The target is a chemotaxis protein from Pseudomonadota, or possibly one domain of it: MEELIAIGAALIAGLAALYARWSAHEAKKANDIGRLNALLALRQHYLELMNHQVKLAEFLKSSPSGTQAARETYAELDTKLRDVSREIEKYHGNLVSERT

The starting design is a 93-residue minibinder: SDEKEKKKEELKEKLKKAEDVEEVIKLIAEAGEIGGVNGKVKMLLDALIVYKEKGKDPKEVIKAVKEYAKETGDERLLEYAREIEKLIDKYLQ

The two are predicted to dock like this:
């Protein structure tokens, strides 16, 4: 566990050092792309979980409390999805402005 | 793609005709080849819906999926199956 965290930190540090040898613009751009890709994957994950809750609500439809529990989980995931989408827009705006 | 969507639809049709949990597990494995763990979970949920519609016991499917996940080392599928089992115990007694 701790070795995986240390390896991740070393990779991030290595990327920063490499981009310090290049322009700060290039290091910032590569870091933003990496973060954007992670956010897009997280967004897809929440969309999949939300779809699972729709199917769970159908499976549990004979139980009003079960259907309610699935709908509450869906709403929590939708909130997380909206938060991720806002973060994606920050990096999308940065990438568009860097291309011009 | 269109080909993956056609195959998913074929698997759902086969699921409606499945007569035992062994057929369900084969369909889950095929869904996993197309869509990974997410595909397996979607097929599991569809199987639970089908079993309930047919008046069969959804716990038969859950038990078989847990064994399949353990045998194949699919820890995420096992986690999903255990959570669904809790929902069955809590809401469908």
């Amino acid at each position: 566990m701790e070795e995986l965290i240390a390896i991740g930190a070393a990779l991030i540090a290595g990327l920063a050092a490499l981009y310090a040898r290049w322009s700060a613009h290039e290091a910032k751009k590569a870091n933003d792309i990496g973060r954007l890709n992670a956010l897009l994957a997280l967004r897809q994950h929440y969309l999949e979980l939300m779809n699972h809750q729709v199917k769970l609500a159908e499976f549990l439809k004979s139980s009003p409390s079960g259907t309610q529990a699935a709908r509450e989980t869906y709403a929590e995931l939708d909130t997380k999805l909206r938060d991720v989408s806002r973060e994606i827009e920050k990096y999308h705006g940065n990438l568009v402005s860097e291309r011009t | 793609s269109d080909e993956k969507e056609k195959k998913k639809e074929e698997l759902k049709e086969k699921l409606k005709k499945a007569e035992d949990v062994e057929e369900v597990i084969k369909l889950i494995a095929e869904a996993g080849e197309i869509g990974g763990v997410n595909g397996k979970v979607k097929m599991l949920l569809d199987a639970l819906i089908v079993y309930k519609e047919k008046g069969k016991d959804p716990k038969e499917v859950i038990k078989a999926v847990k064994e399949y996940a353990k045998e194949t080392g699919d820890e995420r599928l096992l986690e999903y199956a255990r959570e669904i089992e809790k929902l069955i115990d809590k809401y469908l007694q």

The site lies mainly between target His45 and Thr73, a helical stretch broken by a short loop. Every structure and binding outcome here is computed; nothing is measured.

## Mutant 1

How's binding affected by Leu45Ser/Ile49Arg in the binder?

Prediction: Very negatively, with no reliable bound structure. Both positions lie on binder helix 3, where Leu45 rests against target His52, Lys55 and Leu56, and Ile49 against target Glu58 and Phe59. Polar replacements probably spoil this packing, though either could be responsible.

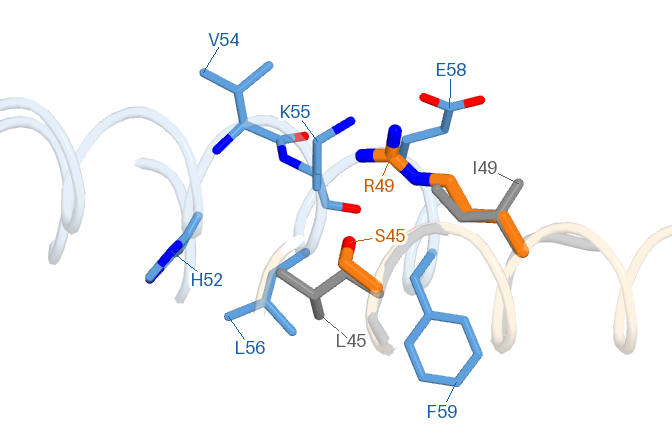
Leu45Ser/Ile49Arg, with old side chains gray, new ones orange, and target residues including His52, Lys55, Leu56 and Phe59 blue. Throughout, dashed lines are the polar contacts of just the one model drawn; some don't hold up in repeat predictions, and the text doesn't count them.

## Mutant 2

Which direction does binding move with Leu92Ile?

Prediction: Sharply downward, and the binder's placement becomes uncertain. Leu92, in its terminal loop, contacts target Phe59 and Leu60. Isoleucine is also hydrophobic but branches nearer the backbone, suggesting that shape matters here.

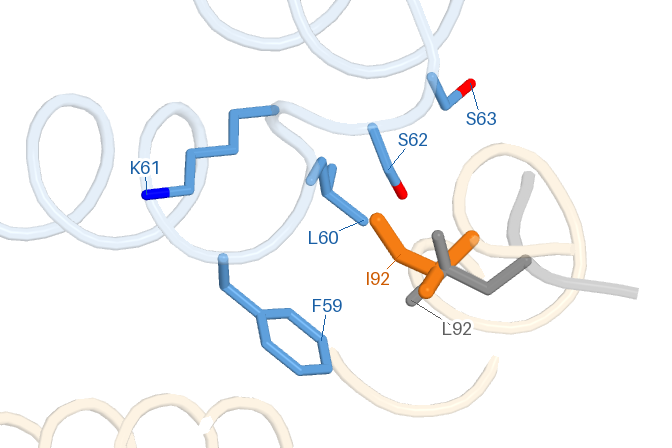
Leu92Ile beside target Phe59 and Leu60.

## Mutant 3

Is binding preserved in the Asp46Glu/Lys52Trp mutant?

Prediction: No, it's greatly reduced, with no convincing complex. On binder helix 3, Asp46 forms a salt bridge with target Lys55, while Lys52 hydrogen-bonds to target Ser62 and the Phe59 backbone. Glutamate keeps the charge, so bulky tryptophan seems the likelier cause, but neither mutation is isolated.

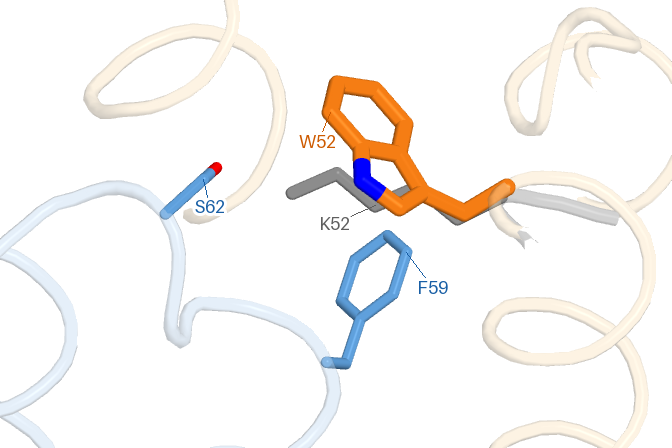
Lys52Trp beside target Phe59 and Ser62.

## Mutant 4

How's binding affected by Leu48Pro/Lys52Glu?

Prediction: Very negatively, leaving the docking unresolved. Both original residues touch target Phe59. Proline may distort binder helix 3, and glutamate cannot donate lysine's hydrogen bond to the target backbone.

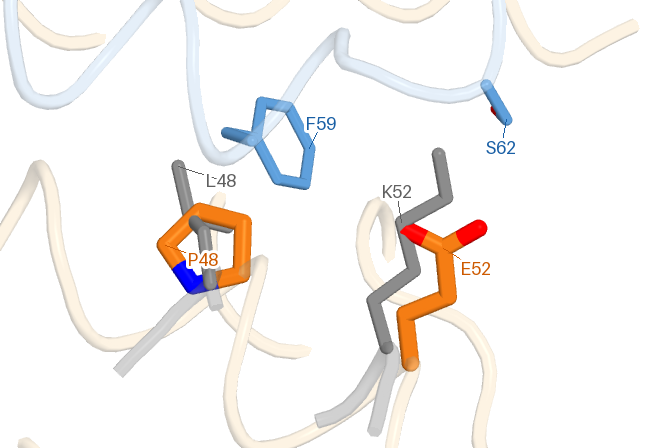
Leu48Pro/Lys52Glu with target Phe59 and Ser62.

## Mutant 5

Which direction does binding move with Tyr80Met?

Prediction: Steeply downward, without a dependable pose. Tyr80, on binder helix 5, only grazes target His45, Leu49 and His52, so its contacts don't explain a loss this large.

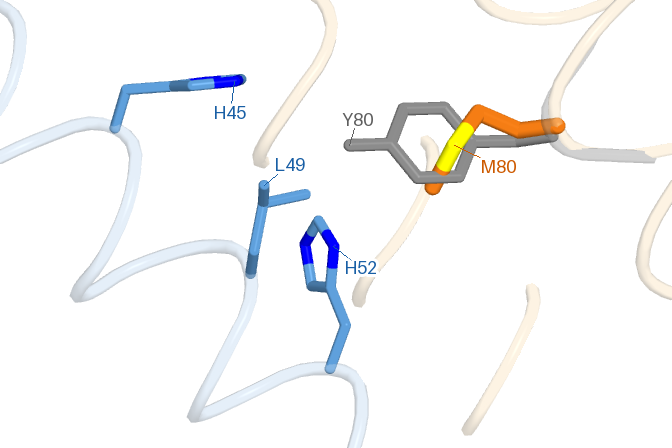
Tyr80Met near target His45, Leu49 and His52.

## Mutant 6

Is binding preserved with Ile49Leu/Glu83Tyr?

Prediction: Preserved and greatly improved. This becomes the best design so far, and both mutations carry forward. Binder Leu49 keeps isoleucine's contacts with target Glu58 and Phe59. On helix 5, Tyr83 reaches target Ile7, whereas glutamate has no consistent partner.

Elsewhere, binder Leu87 gains target Leu60, binder Lys42 stops packing against target Lys55, and binder Glu53 no longer sits near the like-charged target Glu58. More hydrophobic contact and less repulsion may explain the gain, which belongs to the pair.

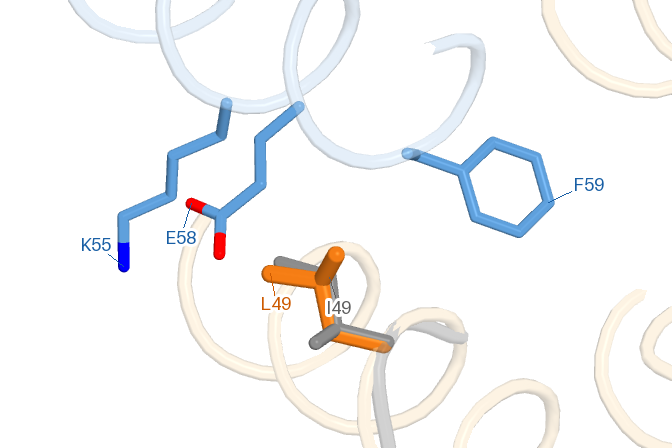
Ile49Leu with target Lys55, Glu58 and Phe59.

## Mutant 7

How's binding affected by Tyr80Thr/Leu92Phe?

Prediction: Very negatively, and no clear complex emerges. In the best design so far, binder Tyr80 lies against target Leu49 and His52, and binder Leu92 against target Phe59 and Leu60. Threonine may fall short of its partners, while phenylalanine may crowd its own.

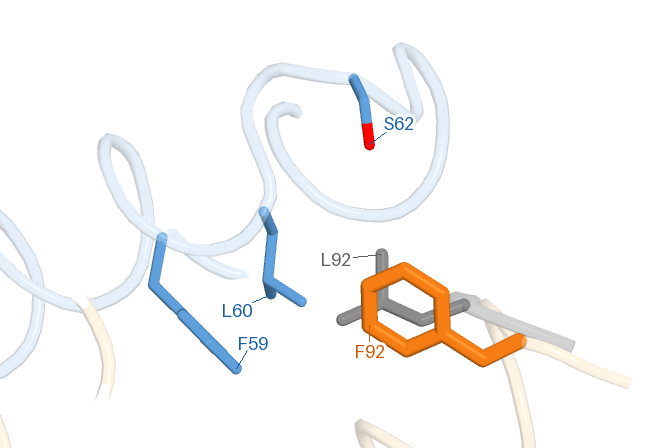
Leu92Phe beside target Phe59, Leu60 and Ser62.

## Mutant 8

Which direction does binding move with Leu49Glu/Ile88Phe?

Prediction: Far downward, with uncertain docking. Binder Leu49 and helix 5's Ile88 both contact target Phe59. Glutamate could be repelled by neighbouring target Glu58, and phenylalanine may not fit isoleucine's space.

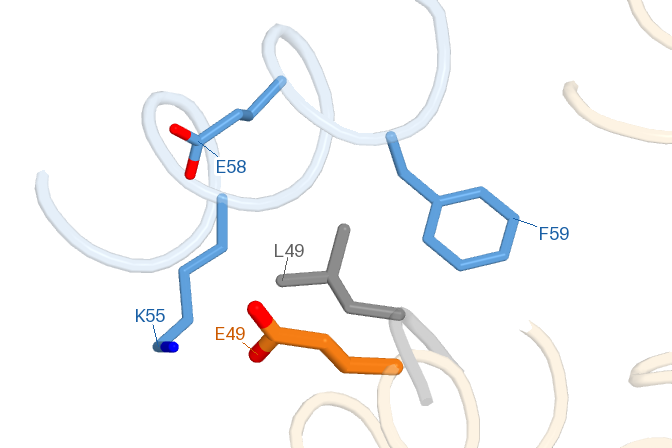
Leu49Glu with target Lys55, Glu58 and Phe59.

## Mutant 9

Is binding preserved with Asn38Ser/Leu48Ile?

Prediction: No, it's much reduced, and the pose is unreliable. Asn38, on binder helix 3, touches target Glu48 and hydrogen-bonds to target His52. Serine may be too short for this, while isoleucine's branching could disturb binder Leu48's fit against target Phe59.

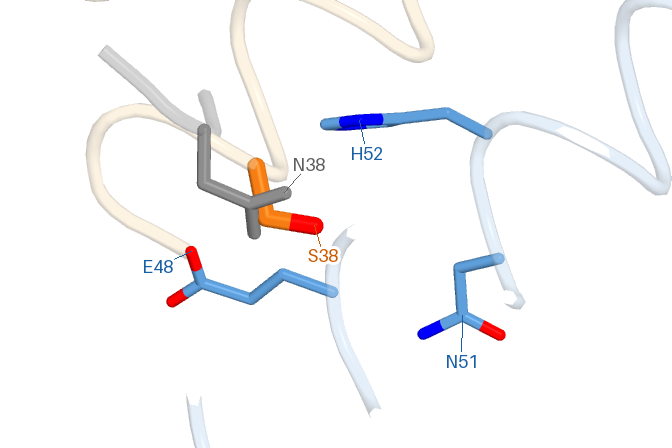
Asn38Ser near target Glu48, Asn51 and His52.

## Mutant 10

How's binding affected by Tyr91Arg?

Prediction: Very negatively, with no trustworthy placement. Tyr91, on binder helix 5, covers target Leu4, Ser65, Gly66 and Ala69. This uncharged patch probably offers little compensation for burying arginine's charge.

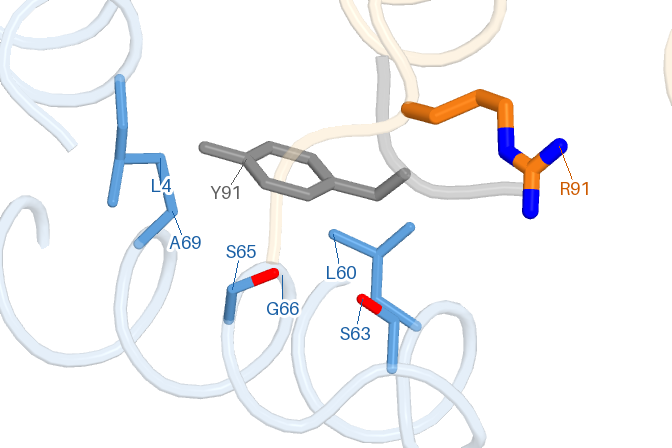
Tyr91Arg with target Leu4, Ser65, Gly66 and Ala69.

## Mutant 11

Which direction does binding move with Leu49Gly/Leu87Val?

Prediction: Sharply downward, leaving the complex poorly defined. Glycine removes the side chain that meets target Glu58 and Phe59, and valine shortens helix 5's reach toward target Leu56 and Leu60. Both also favor helices less than leucine does, which may contribute.

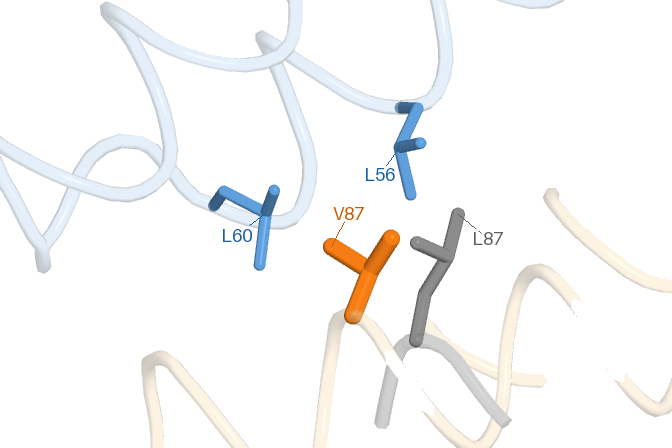
Leu87Val beside target Leu56 and Leu60.

## Mutant 12

Is binding preserved in the Lys42Asp mutant?

Prediction: Preserved and improved, so Asp42 joins the best design so far. Lys42, on binder helix 3, only brushes target His52 and Lys55. Aspartate forms a salt bridge with that lysine and a hydrogen bond with target Asn51, so complementary charge likely drives the gain.

Binder Asn38 also adds hydrogen bonds to target His45 and Glu48, and its bond to target His52 now involves backbone. Binder Tyr80 loses its packing against that histidine.

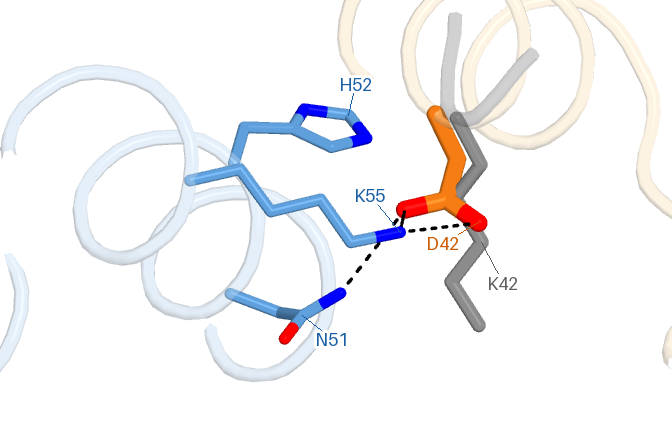
Lys42Asp with target Asn51, His52 and Lys55.

## Mutant 13

How's binding affected by Val41Thr/Leu49Lys?

Prediction: Negatively. Thr41, on binder helix 3, retains valine's contact with target His52, but binder Lys49 loses target Glu58 and scarcely reaches Phe59. Binder Asp46 also stops packing against target Lys55. These losses seem to outweigh a new contact between binder Ile84 and target Leu56.

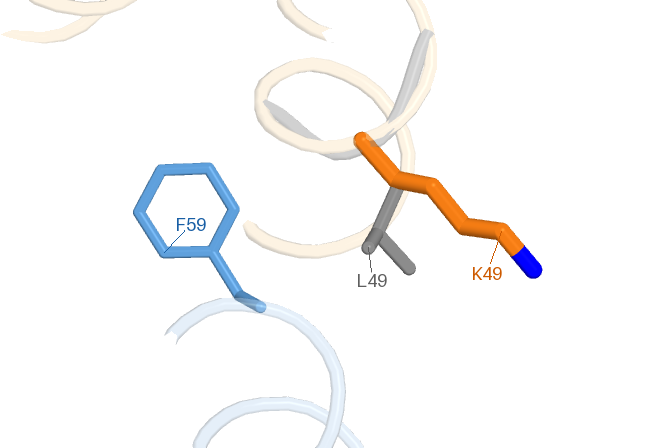
Leu49Lys beside target Phe59.

## Mutant 14

Which direction does binding move with Leu48Trp?

Prediction: Far downward. Tryptophan still meets target Phe59, and binder Tyr91 gains a backbone hydrogen bond with target Ser63. However, binder Asp46, Leu49 and Pro58 lose their packing against target Lys55, Glu58 and Phe59, respectively. The larger ring probably pushes its neighbours off the target.

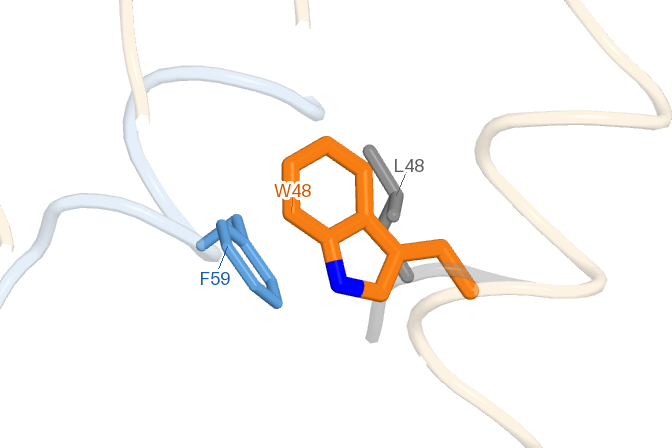
Leu48Trp beside target Phe59.

## Mutant 15

Is binding preserved with Asn38Thr/Asp46Tyr?

Prediction: No, it's greatly reduced. Binder Thr38 keeps hydrogen bonds to target Glu48 and His52, but loses the packing against them and the bond to His45. Binder Tyr46 gives up the salt bridge with target Lys55 and finds no lasting partner, while binder Asp42 loses its bond to target Asn51. The thinner polar network likely explains the drop.

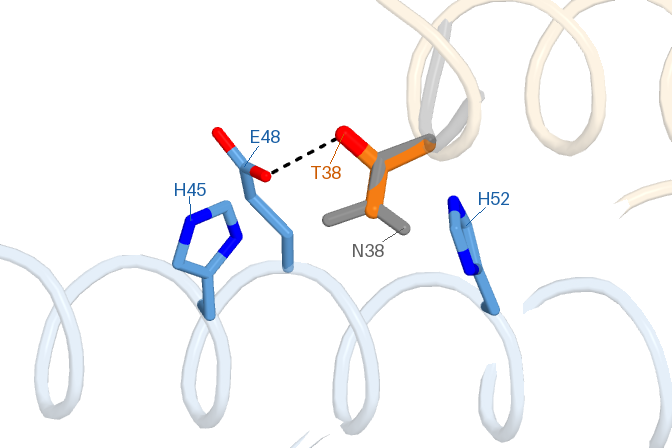
Asn38Thr with target His45, Glu48 and His52.

## Mutant 16

How's binding affected by Tyr91Leu?

Prediction: It isn't, really, and the best design so far keeps Tyr91. Leucine trades contacts with target Ser65, Gly66 and Ala69 for one with target Met1. The new hydrophobic contact may offset those lost.

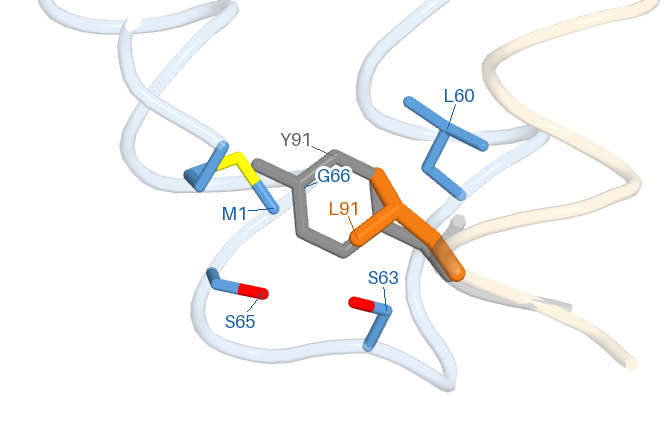
Tyr91Leu with target Met1, Ser65 and Gly66.

## Mutant 17

Which direction does binding move with Leu48Arg/Leu49Asn?

Prediction: Steeply downward, with no credible bound arrangement. Both binder leucines lie against target Phe59, and charged or polar replacements probably make poor partners for its nonpolar ring.

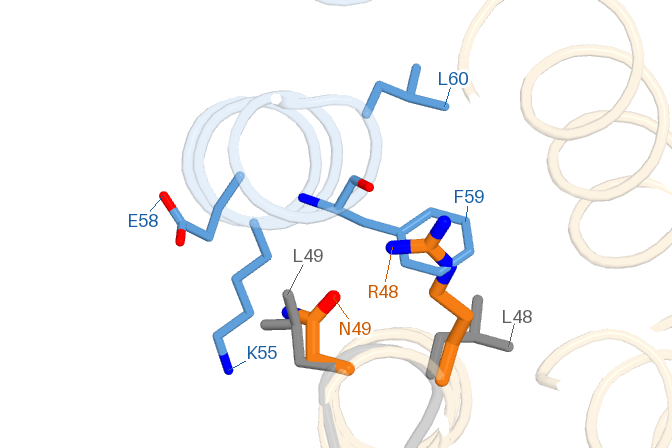
Leu48Arg/Leu49Asn with target Lys55, Glu58, Phe59 and Leu60.

## Which design comes out best?

Mutant 12, carrying Lys42Asp/Ile49Leu/Glu83Tyr, is predicted to bind far better than the starting design, with a confidently modelled interface.

Its sequence is: SDEKEKKKEELKEKLKKAEDVEEVIKLIAEAGEIGGVNGKVDMLLDALLVYKEKGKDPKEVIKAVKEYAKETGDERLLEYARYIEKLIDKYLQ

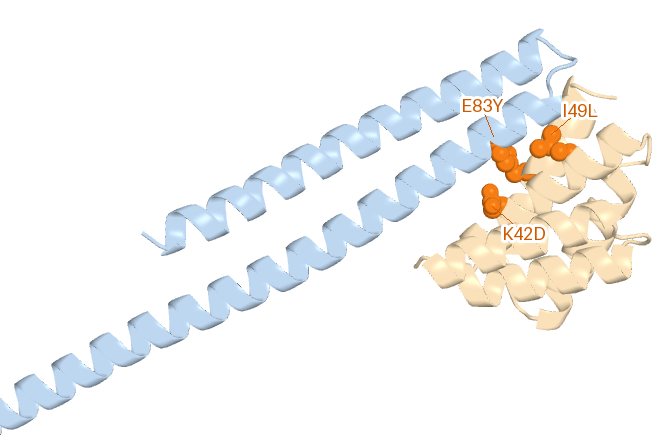
The whole complex, with the target pale blue, the binder pale orange and Lys42Asp/Ile49Leu/Glu83Tyr as orange spheres.

## What does this target want from a binder?

The predictions favor closely fitted hydrophobic side chains around target Leu56, Phe59 and Leu60, supplied by binder Leu45, Leu48, Leu49, Pro58, Leu87, Ile88 and Leu92. Binder Lys52 adds a hydrogen bond to the target backbone there.

Beside this patch, they favor complementary polar groups: binder Asp42 and Asp46 facing target Lys55, and binder Asn38 bonding with target His45, Glu48 and His52. On binder helix 5, tyrosine is preferred to methionine at 80, while 91 accepts tyrosine or leucine. Binder Tyr83 arrives together with Leu49 and has no steady contact in the final complex, so its own contribution is uncertain.

Single mutations argue against tryptophan at binder position 48, isoleucine at 92 and arginine at 91. Paired mutations suggest, less directly, avoiding small or polar replacements in the hydrophobic patch, particularly at binder position 49.